The target is a bacterial STAS domain-containing protein.

Target sequence: MSHIERKDGVVTMKPGVDIVASQCVGLKKEFLEIINSGEKKISIDLSETEMIDSSGIGLLISIRNSLANNGGGEIELIHLSDDLRQLFKVMRLDNHFTIR

Starting antibody Fv, numbered sequentially along each chain: VH: EVQLQESGPSLVKPSQTLSLTCSVTGDSKSSESLSWIRKFPGNKLEYMGYISSSGRTYYHPSLKSRISITRDTSKNQHYLQLSSVTTEDTATYYCANLSLDYWGEGTLVTVSA VL: DIVLTQSPATLSVTPGDSVSLSCRASQSVGRELHWYQQKSHESPRLLIKYVDERVSGIPSRFSGSGSGTDFTLSINSVETEDFGMYFCQQKKNKSRTFGGGTKLEIK

Co-folded model of the target and the binder:
């Protein structure tokens, strides 16, 4: 179970695991529950995520699209390691998410 | 709620391998990743390394040739092995989650002839 | 590797005093600077993460500040339960180095 905090109209969700193929079904379910509850702004705390594979990238894009389709605004990624920041830059994903 | 408990021998002889177990109870998702930290006499903390939820490991360079961090997810247990110990490895050993916001109680291991 | 230097090594204070503990990094750690408290016979407790984010349940008298290489933990009106060791830690790189600690003790 991921950690979820609600503050100032933003839901911060910390997966607490690497975002890889084996975790994606469970994580997708958790994110969709947040979106279906009506939340419009999601922040993803990557402080315990060391690796995101191609399935994980696909998940994050899917969640961004689902949020947009439900009237939501933005997906924010926070507390990325330097390795993850570089990954997102190389894959040109830093233009698709707000990275803090 | 996650609970972490270190276990293993409290006394190890020089040149032997120190072996510790960290047992995780509570949220099973958090049982897949873990950090090991030790505190020396004199209150110095050293981050020893971690195993991530996907099984990737990191070891502190000063320990790299002597340390092994493994796990058995079916038992919710993580293991620390530190080979070729000397008296300088005497410390309180802790397991903790990757964010270091949940710590075990710690176990004192003394390395003495 | 990144060295964290904490000063002073010991602070002797009376309950009610306000104090500042310093942590200086040998190179920039950005905002990857975290503070822990360890009382006698207890495990370390995370107080402040990412320079200034107080962990849930930590009293408001604790606050953090700084950036880059120079960081401060402030305790307004020290209480008797605050005495113990305080450590800073960087997570900028994987070595996750701790500082040498500051002992907060009763005068």
């Amino acid at each position: 179970m991921s950690h979820i905090e609600r503050k100032d109209g933003v839901v911060t969700m910390k997966p607490g695991v690497d975002i890889v193929a084996s975790q994606c079904v469970g994580l997708k379910k958790e994110f969709l529950e947040i979106i279906n509850s009506g939340e419009k702004k999601i922040s993803i705390d990557l402080s315990e995520t060391e690796m995101i594979d191609s399935s994980g990238i696909g998940l994050l894009i899917s969640i961004r699209n689902s949020l947009a389709n439900n009237g939501g605004g933005e997906i924010e990624l926070i507390h990325l390691s330097d390795d993850l920041r570089q990954l997102f830059k190389v894959m040109r994903l830093d233009n698709h998410f707000t990275i803090r | 709620e996650v609970q972490l408990q270190e276990s293993g021998p409290s006394l190890v002889k020089p040149s032997q391998t120190l072996s510790l177990t960290c047992s995780v109870t509570g949220d099973s998702k958090s049982s897949e990743s873990l950090s090991w930290i030790r505190k020396f006499p004199g209150n110095k903390l050293e981050y020893m390394g971690y195993i991530s939820s996907s099984g990737r490991t990191y070891y502190h360079p000063s320990l790299k040739s002597r340390i092994s961090i493994t796990r058995d997810t079916s038992k919710n247990q993580h293991y620390l092995q530190l080979s070729s110990v000397t008296t300088e490895d005497t410390a309180t050993y802790y397991c903790a989650n990757l964010s270091l916001d949940y710590w075990g109680e710690g176990t004192l291991v003394t390395v003495s002839a | 590797d990144i060295v964290l230097t904490q000063s002073p090594a010991t602070l002797s204070v009376t309950p009610g005093d306000s104090v500042s503990l310093s942590c200086r990094a040998s190179q920039s750690v950005g905002r990857e600077l975290h503070w822990y408290q360890q009382k006698s016979h207890e495990s370390p407790r995370l107080l402040i993460k990412y320079v200034d984010e107080r962990v849930s349940g930590i009293p408001s008298r604790f606050s953090g500040s700084g950036s880059g290489t120079d960081f401060t933990l402030s305790i307004n009106s020290v209480e008797t339960e605050d005495f113990g060791m305080y450590f800073c830690q960087q997570k900028k790189n994987k070595s996750r180095t701790f500082g040498g600690g500051t002992k907060l003790e009763i005068k």

All structures and binding changes described here were predicted by computation rather than measured.

## Step 1: light K92W

Light Lys92, in CDR-L3, packed against Asp82 in a target helix and formed a salt bridge with it. The K92W variant was a much poorer predicted binder and was discarded. It had no reliable pose, probably because a bulky, neutral indole could not replace the charge pairing.

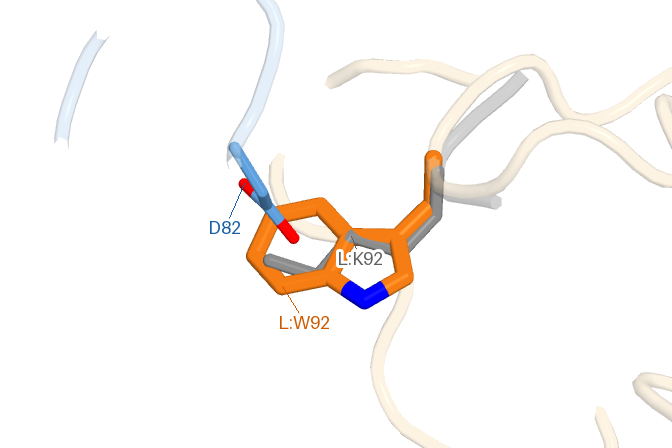
Light K92W is laid onto the earlier design's pose near target Asp82, with the old side chain gray, the new one orange and the target blue. These views use one predicted model apiece and draw its polar contacts as dashes; the text counts only contacts that most of the models share.

## Step 2: heavy S99K

Heavy Ser99, in CDR-H3, hydrogen-bonded to target Lys14 and Glu48, also engaging Glu48 through its backbone and by packing. S99K gave a much poorer predicted binder, leaving the baseline unchanged. The complex could not be placed confidently. Lysine may have been too long for this site and repelled by target Lys14.

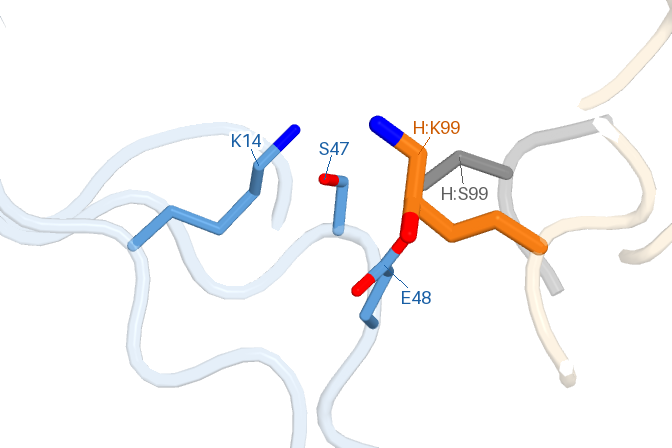
Heavy S99K is shown with target Lys14, Ser47 and Glu48.

## Step 3: heavy E32R

Heavy Glu32, in CDR-H1, only grazed target Gln23. With E32R, the design was a better predicted binder and became the baseline.

Arg32 itself merely brushed target Gly16. Elsewhere, heavy Ser28 gained a hydrogen bond to the target Met1 backbone, while heavy Asn97 packed against target Glu48 and the heavy Leu98 backbone hydrogen-bonded to it. The benefit therefore seemed indirect, perhaps from reversing a negative charge near an acidic surface.

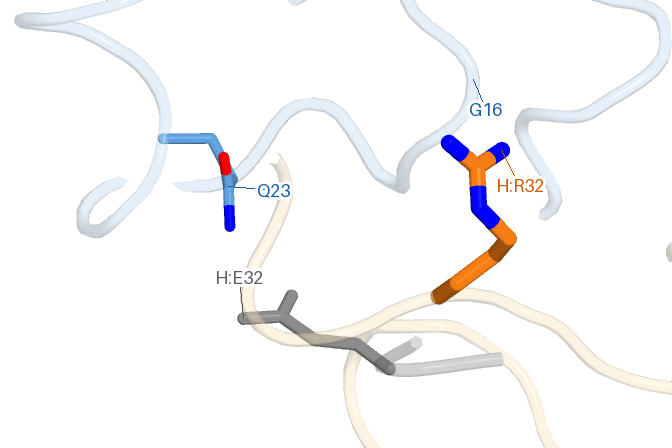
Heavy E32R is shown with target Gly16 and Gln23.

## Step 4: heavy N97R

Heavy Asn97, in CDR-H3, hydrogen-bonded to and packed against target Glu48. N97R made the design a much poorer predicted binder and was dropped.

Arg97 held no consistent target contact. Light Arg96 gained a salt bridge with target Glu50, but hydrogen bonds from heavy Ser28, heavy Leu98 and light Glu53 disappeared. A compact amide apparently reached Glu48 in a way that a long basic side chain could not.

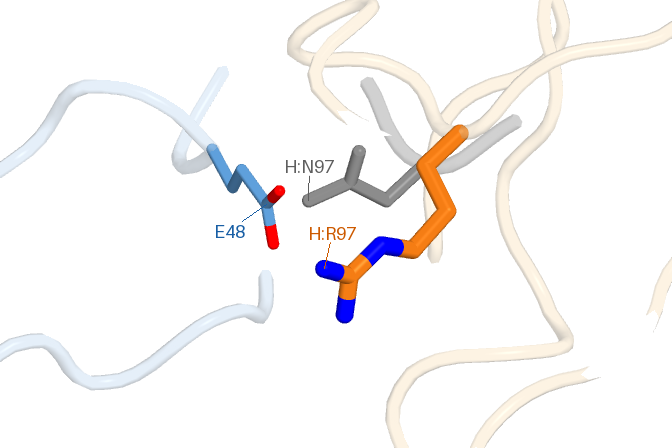
Heavy N97R is shown with target Glu48.

## Step 5: heavy S28G + S33R

In CDR-H1, heavy Ser28 hydrogen-bonded to the target Met1 backbone, and heavy Ser33 lightly touched target Glu48. The double mutant was a much poorer predicted binder and was set aside. Its pose was uncertain. Either a looser loop or crowding by arginine could have been responsible, as neither mutation was tested alone.

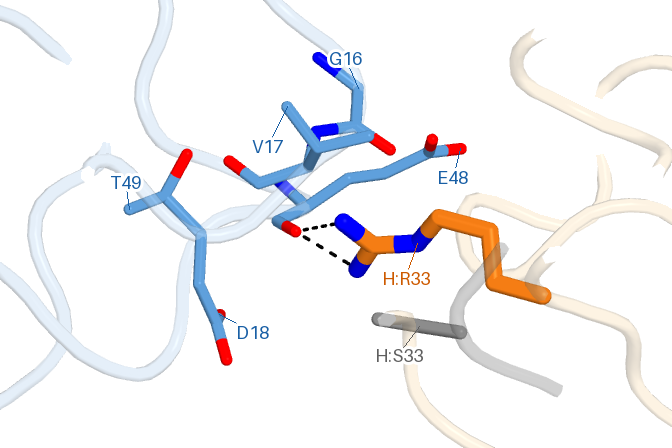
Heavy S33R is shown with target residues including Val17, Asp18 and Glu48.

## Step 6: light Y50R

Light Tyr50, in CDR-L2, packed against target His79. A much poorer predicted binder resulted from Y50R, so tyrosine stayed. No dependable pose emerged, suggesting that an aromatic ring suited the histidine better than a flexible, charged side chain.

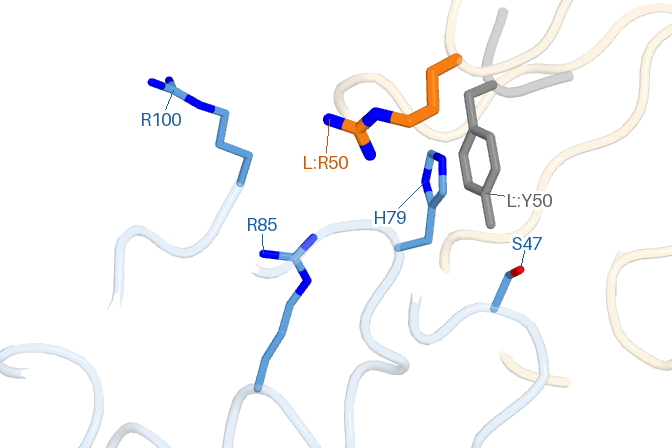
Light Y50R is shown with target Ser47, His79, Arg85 and Arg100.

## Step 7: heavy S54G

Heavy Ser54, in CDR-H2, packed against target Asp18 and hydrogen-bonded to it through both side chain and backbone. The S54G variant was a poorer predicted binder and was not kept.

Gly54 made only marginal contact with Asp18. Heavy Ser52 also lost its bond to Asp18, heavy Ser28 its bond to target Met1, and heavy Arg56 its packing against target Met51. The serine hydroxyl probably helped hold the whole loop in place.

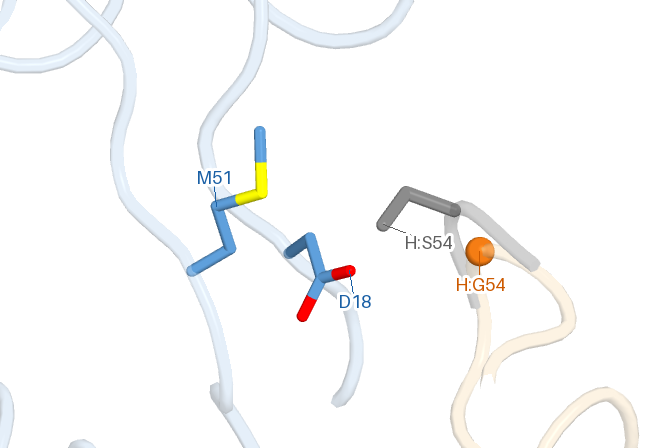
Heavy S54G is shown with target Asp18 and Met51.

## Step 8: heavy S53M

Heavy Ser53, also in CDR-H2, lay against target Val17 and hydrogen-bonded to the backbone of target Asp18. S53M produced a much poorer predicted binder and was rejected. The variant lacked a credible pose. Methionine had no hydroxyl to offer and was probably too large to sit so near the target backbone.

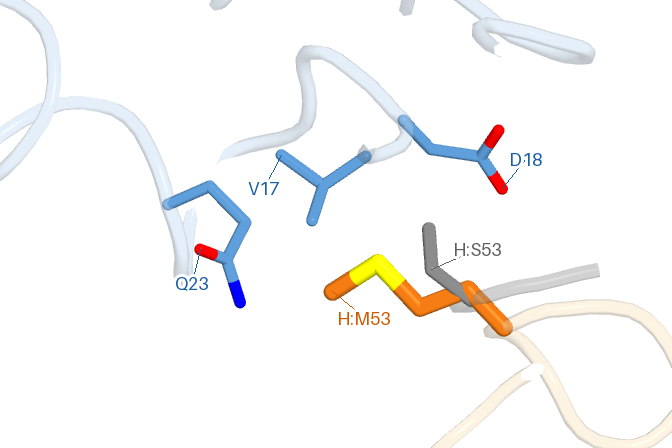
Heavy S53M is shown with target Val17, Asp18 and Gln23.

## Step 9: heavy S52D

Heavy Ser52 hydrogen-bonded to target Asp18 and Glu50 and packed against the latter. With S52D, the antibody was a much poorer predicted binder, and the baseline stood.

Asp52 placed a negative charge beside Asp18, and repulsion likely disturbed CDR-H2. Heavy Ser54 lost its backbone bond to Asp18, heavy Tyr50 its packing against Glu50, and heavy Ser28 its bond to target Met1. A salt bridge gained between light Arg96 and Glu50 did not compensate.

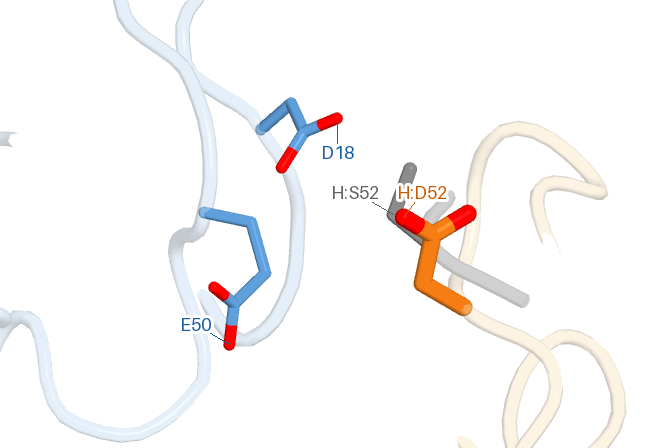
Heavy S52D is shown with target Asp18 and Glu50.

## Step 10: heavy N97K + light Y50T

These mutations replaced heavy Asn97, which bonded to target Glu48, and light Tyr50, which rested against target His79. Together they yielded a much poorer predicted binder and were discarded. No pose was well supported. Their effects could not be separated, although steps 4 and 6 suggested that both original residues mattered.

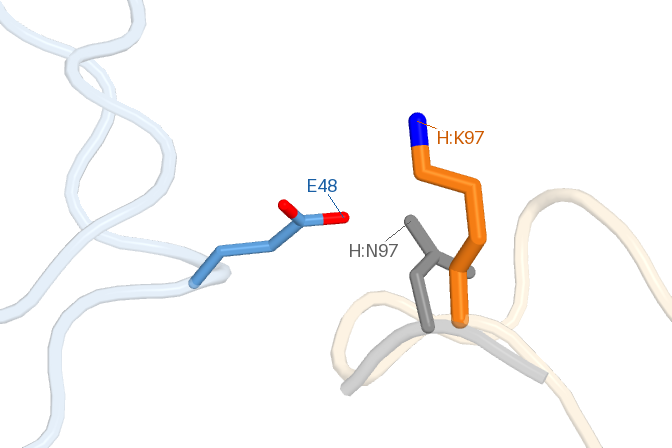
Heavy N97K is shown with target Glu48.

## Step 11: heavy S54F

Heavy Ser54, with its hydrogen bonds and packing at target Asp18, was this time changed to phenylalanine. The variant was a much poorer predicted binder and was dropped. Its placement was unreliable. Like glycine, phenylalanine lacked the hydroxyl, and its bulk may explain the larger penalty.

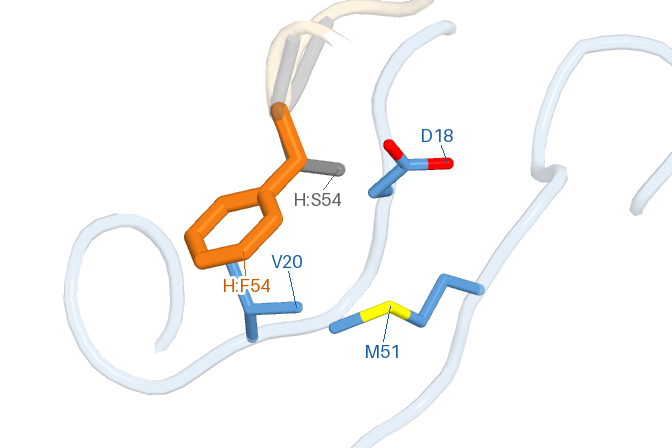
Heavy S54F is shown with target Asp18, Val20 and Met51.

## Step 12: heavy S99R + D101S

In CDR-H3, heavy Ser99 bonded to target Lys14 and Glu48. Heavy Asp101 formed a salt bridge with Lys14 but lay near the like-charged Glu48. The pair made a much poorer predicted binder and was not retained.

The complex had no trustworthy pose. The result echoed step 2, where position 99 also became long and basic, but losing the salt bridge may have contributed.

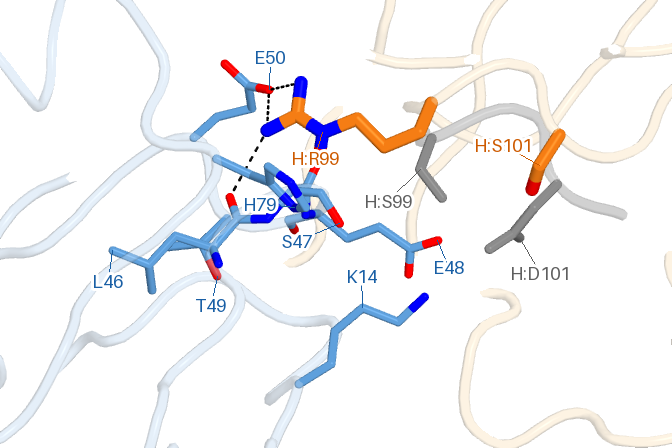
Heavy S99R + D101S is shown with target residues including Lys14, Glu48 and Glu50.

## Step 13: heavy L98N

Heavy Leu98, in CDR-H3, packed against target Glu48 and bonded to it through the backbone. L98N was a poorer predicted binder, so leucine remained.

Asn98 scarcely reached Glu48. Heavy Ser28 and Ser52 lost hydrogen bonds to target Met1 and Asp18, respectively, and light Lys94 lost its salt bridge with target Asp83. Nonpolar bulk here probably helped seat the wider interface.

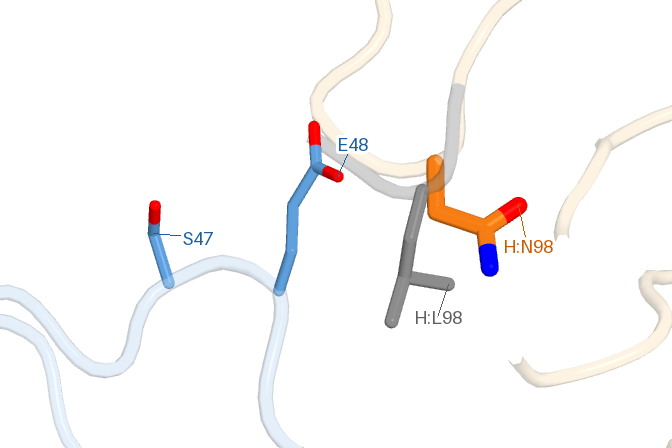
Heavy L98N is shown with target Ser47 and Glu48.

## Step 14: light N93K

Light Asn93, in CDR-L3, had no persistent contact with the target. N93K gave a better predicted binder and joined heavy E32R in the baseline. Lys93 made no lasting contact either, so contacts did not explain the gain. Longer-range attraction to target Asp82 and Asp83 was one possibility.

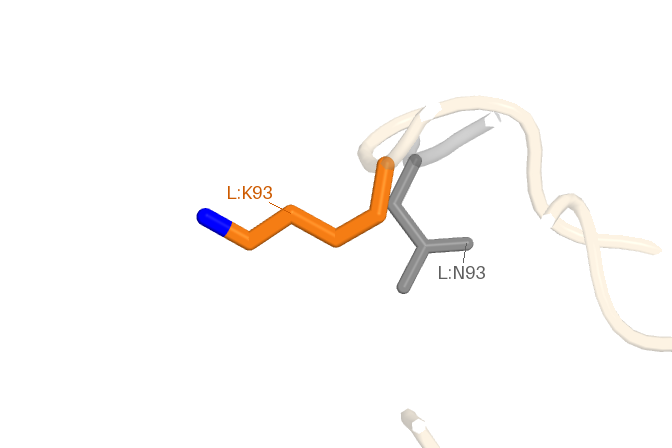
Light N93K is shown with no target residue close enough to be drawn.

## Step 15: heavy S33Y + L98H

Heavy Ser33 grazed target Glu48, while heavy Leu98 packed against it and made a backbone hydrogen bond to it. The combination was a much poorer predicted binder and was rejected.

Tyr33 hydrogen-bonded to target Asp18 and packed against it and target Glu50. His98 packed against Glu48 and bonded to Glu50. However, heavy Ser52 lost its bond to Asp18 and its packing against Glu50, and heavy Ser54 lost its backbone bond to Asp18. The new contacts seemed to displace more useful ones, though neither mutation could be singled out.

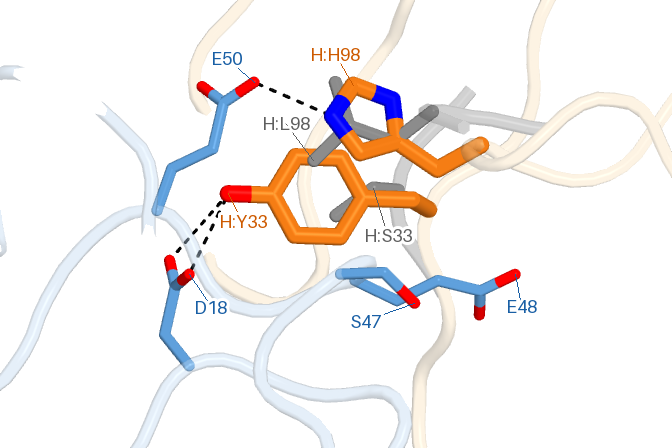
Heavy S33Y + L98H is shown with target Asp18, Ser47, Glu48 and Glu50.

## Step 16: heavy K29I + L98F

Heavy Lys29, in CDR-H1, packed against target Val17, and heavy Leu98 retained its packing and backbone bond at target Glu48. This double mutant was a better predicted binder and became the baseline.

Ile29 had no stable target contact, whereas Phe98 packed against both Glu48 and target Glu50. The backbone bond from position 98 was gone, as was packing by heavy Asn97 against Glu48. Broader nonpolar coverage of the glutamate side chains was a plausible cause of the gain, but K29I may also have contributed.

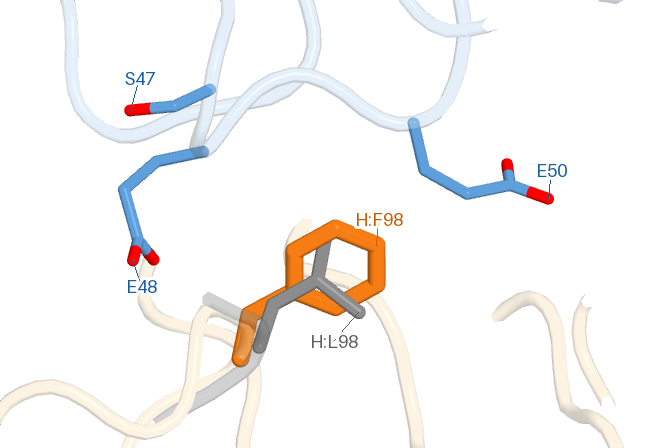
Heavy L98F is shown with target Ser47, Glu48 and Glu50.

## The resulting design and the target's preferences

The best design carried heavy K29I + E32R + L98F and light N93K. It was a much better predicted binder than the starting antibody, with a confidently modelled interface.

Final sequence: VH: EVQLQESGPSLVKPSQTLSLTCSVTGDSISSRSLSWIRKFPGNKLEYMGYISSSGRTYYHPSLKSRISITRDTSKNQHYLQLSSVTTEDTATYYCANFSLDYWGEGTLVTVSA VL: DIVLTQSPATLSVTPGDSVSLSCRASQSVGRELHWYQQKSHESPRLLIKYVDERVSGIPSRFSGSGSGTDFTLSINSVETEDFGMYFCQQKKKKSRTFGGGTKLEIK

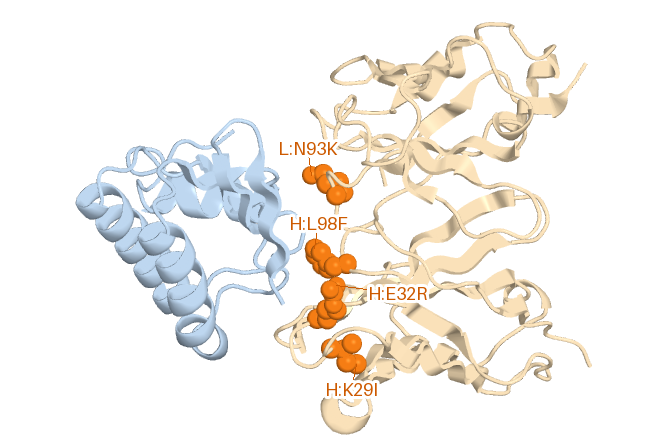
The final complex is shown with the target pale blue, the binder pale orange and side chains that differ from the start as orange spheres.

The predictions favored small hydroxyl side chains at heavy 52, 53 and 54, against the target loop bearing Val17 and Asp18. At target Glu48, they favored compact hydrogen-bonding residues, heavy Asn97 and Ser99, flanking a large nonpolar residue at heavy 98. Light Tyr50 suited target His79, and light Lys92 supplied the positive charge for target Asp82.

Other contacts were not tested individually. Heavy Tyr50 and Arg56 engaged target Glu50, heavy Asp101 paired with target Lys14, and light Lys94 formed salt bridges with Glu50 and target Asp83.

Added positive charge was favored at the margins, at heavy 32 and light 93, but not in place of the close contacts at heavy 97, heavy 99 or light 50. The predictions also argued against an acid at heavy 52, bulk at heavy 53 or 54, and new contacts that came at the expense of the CDR-H2 hydrogen bonds to target Asp18.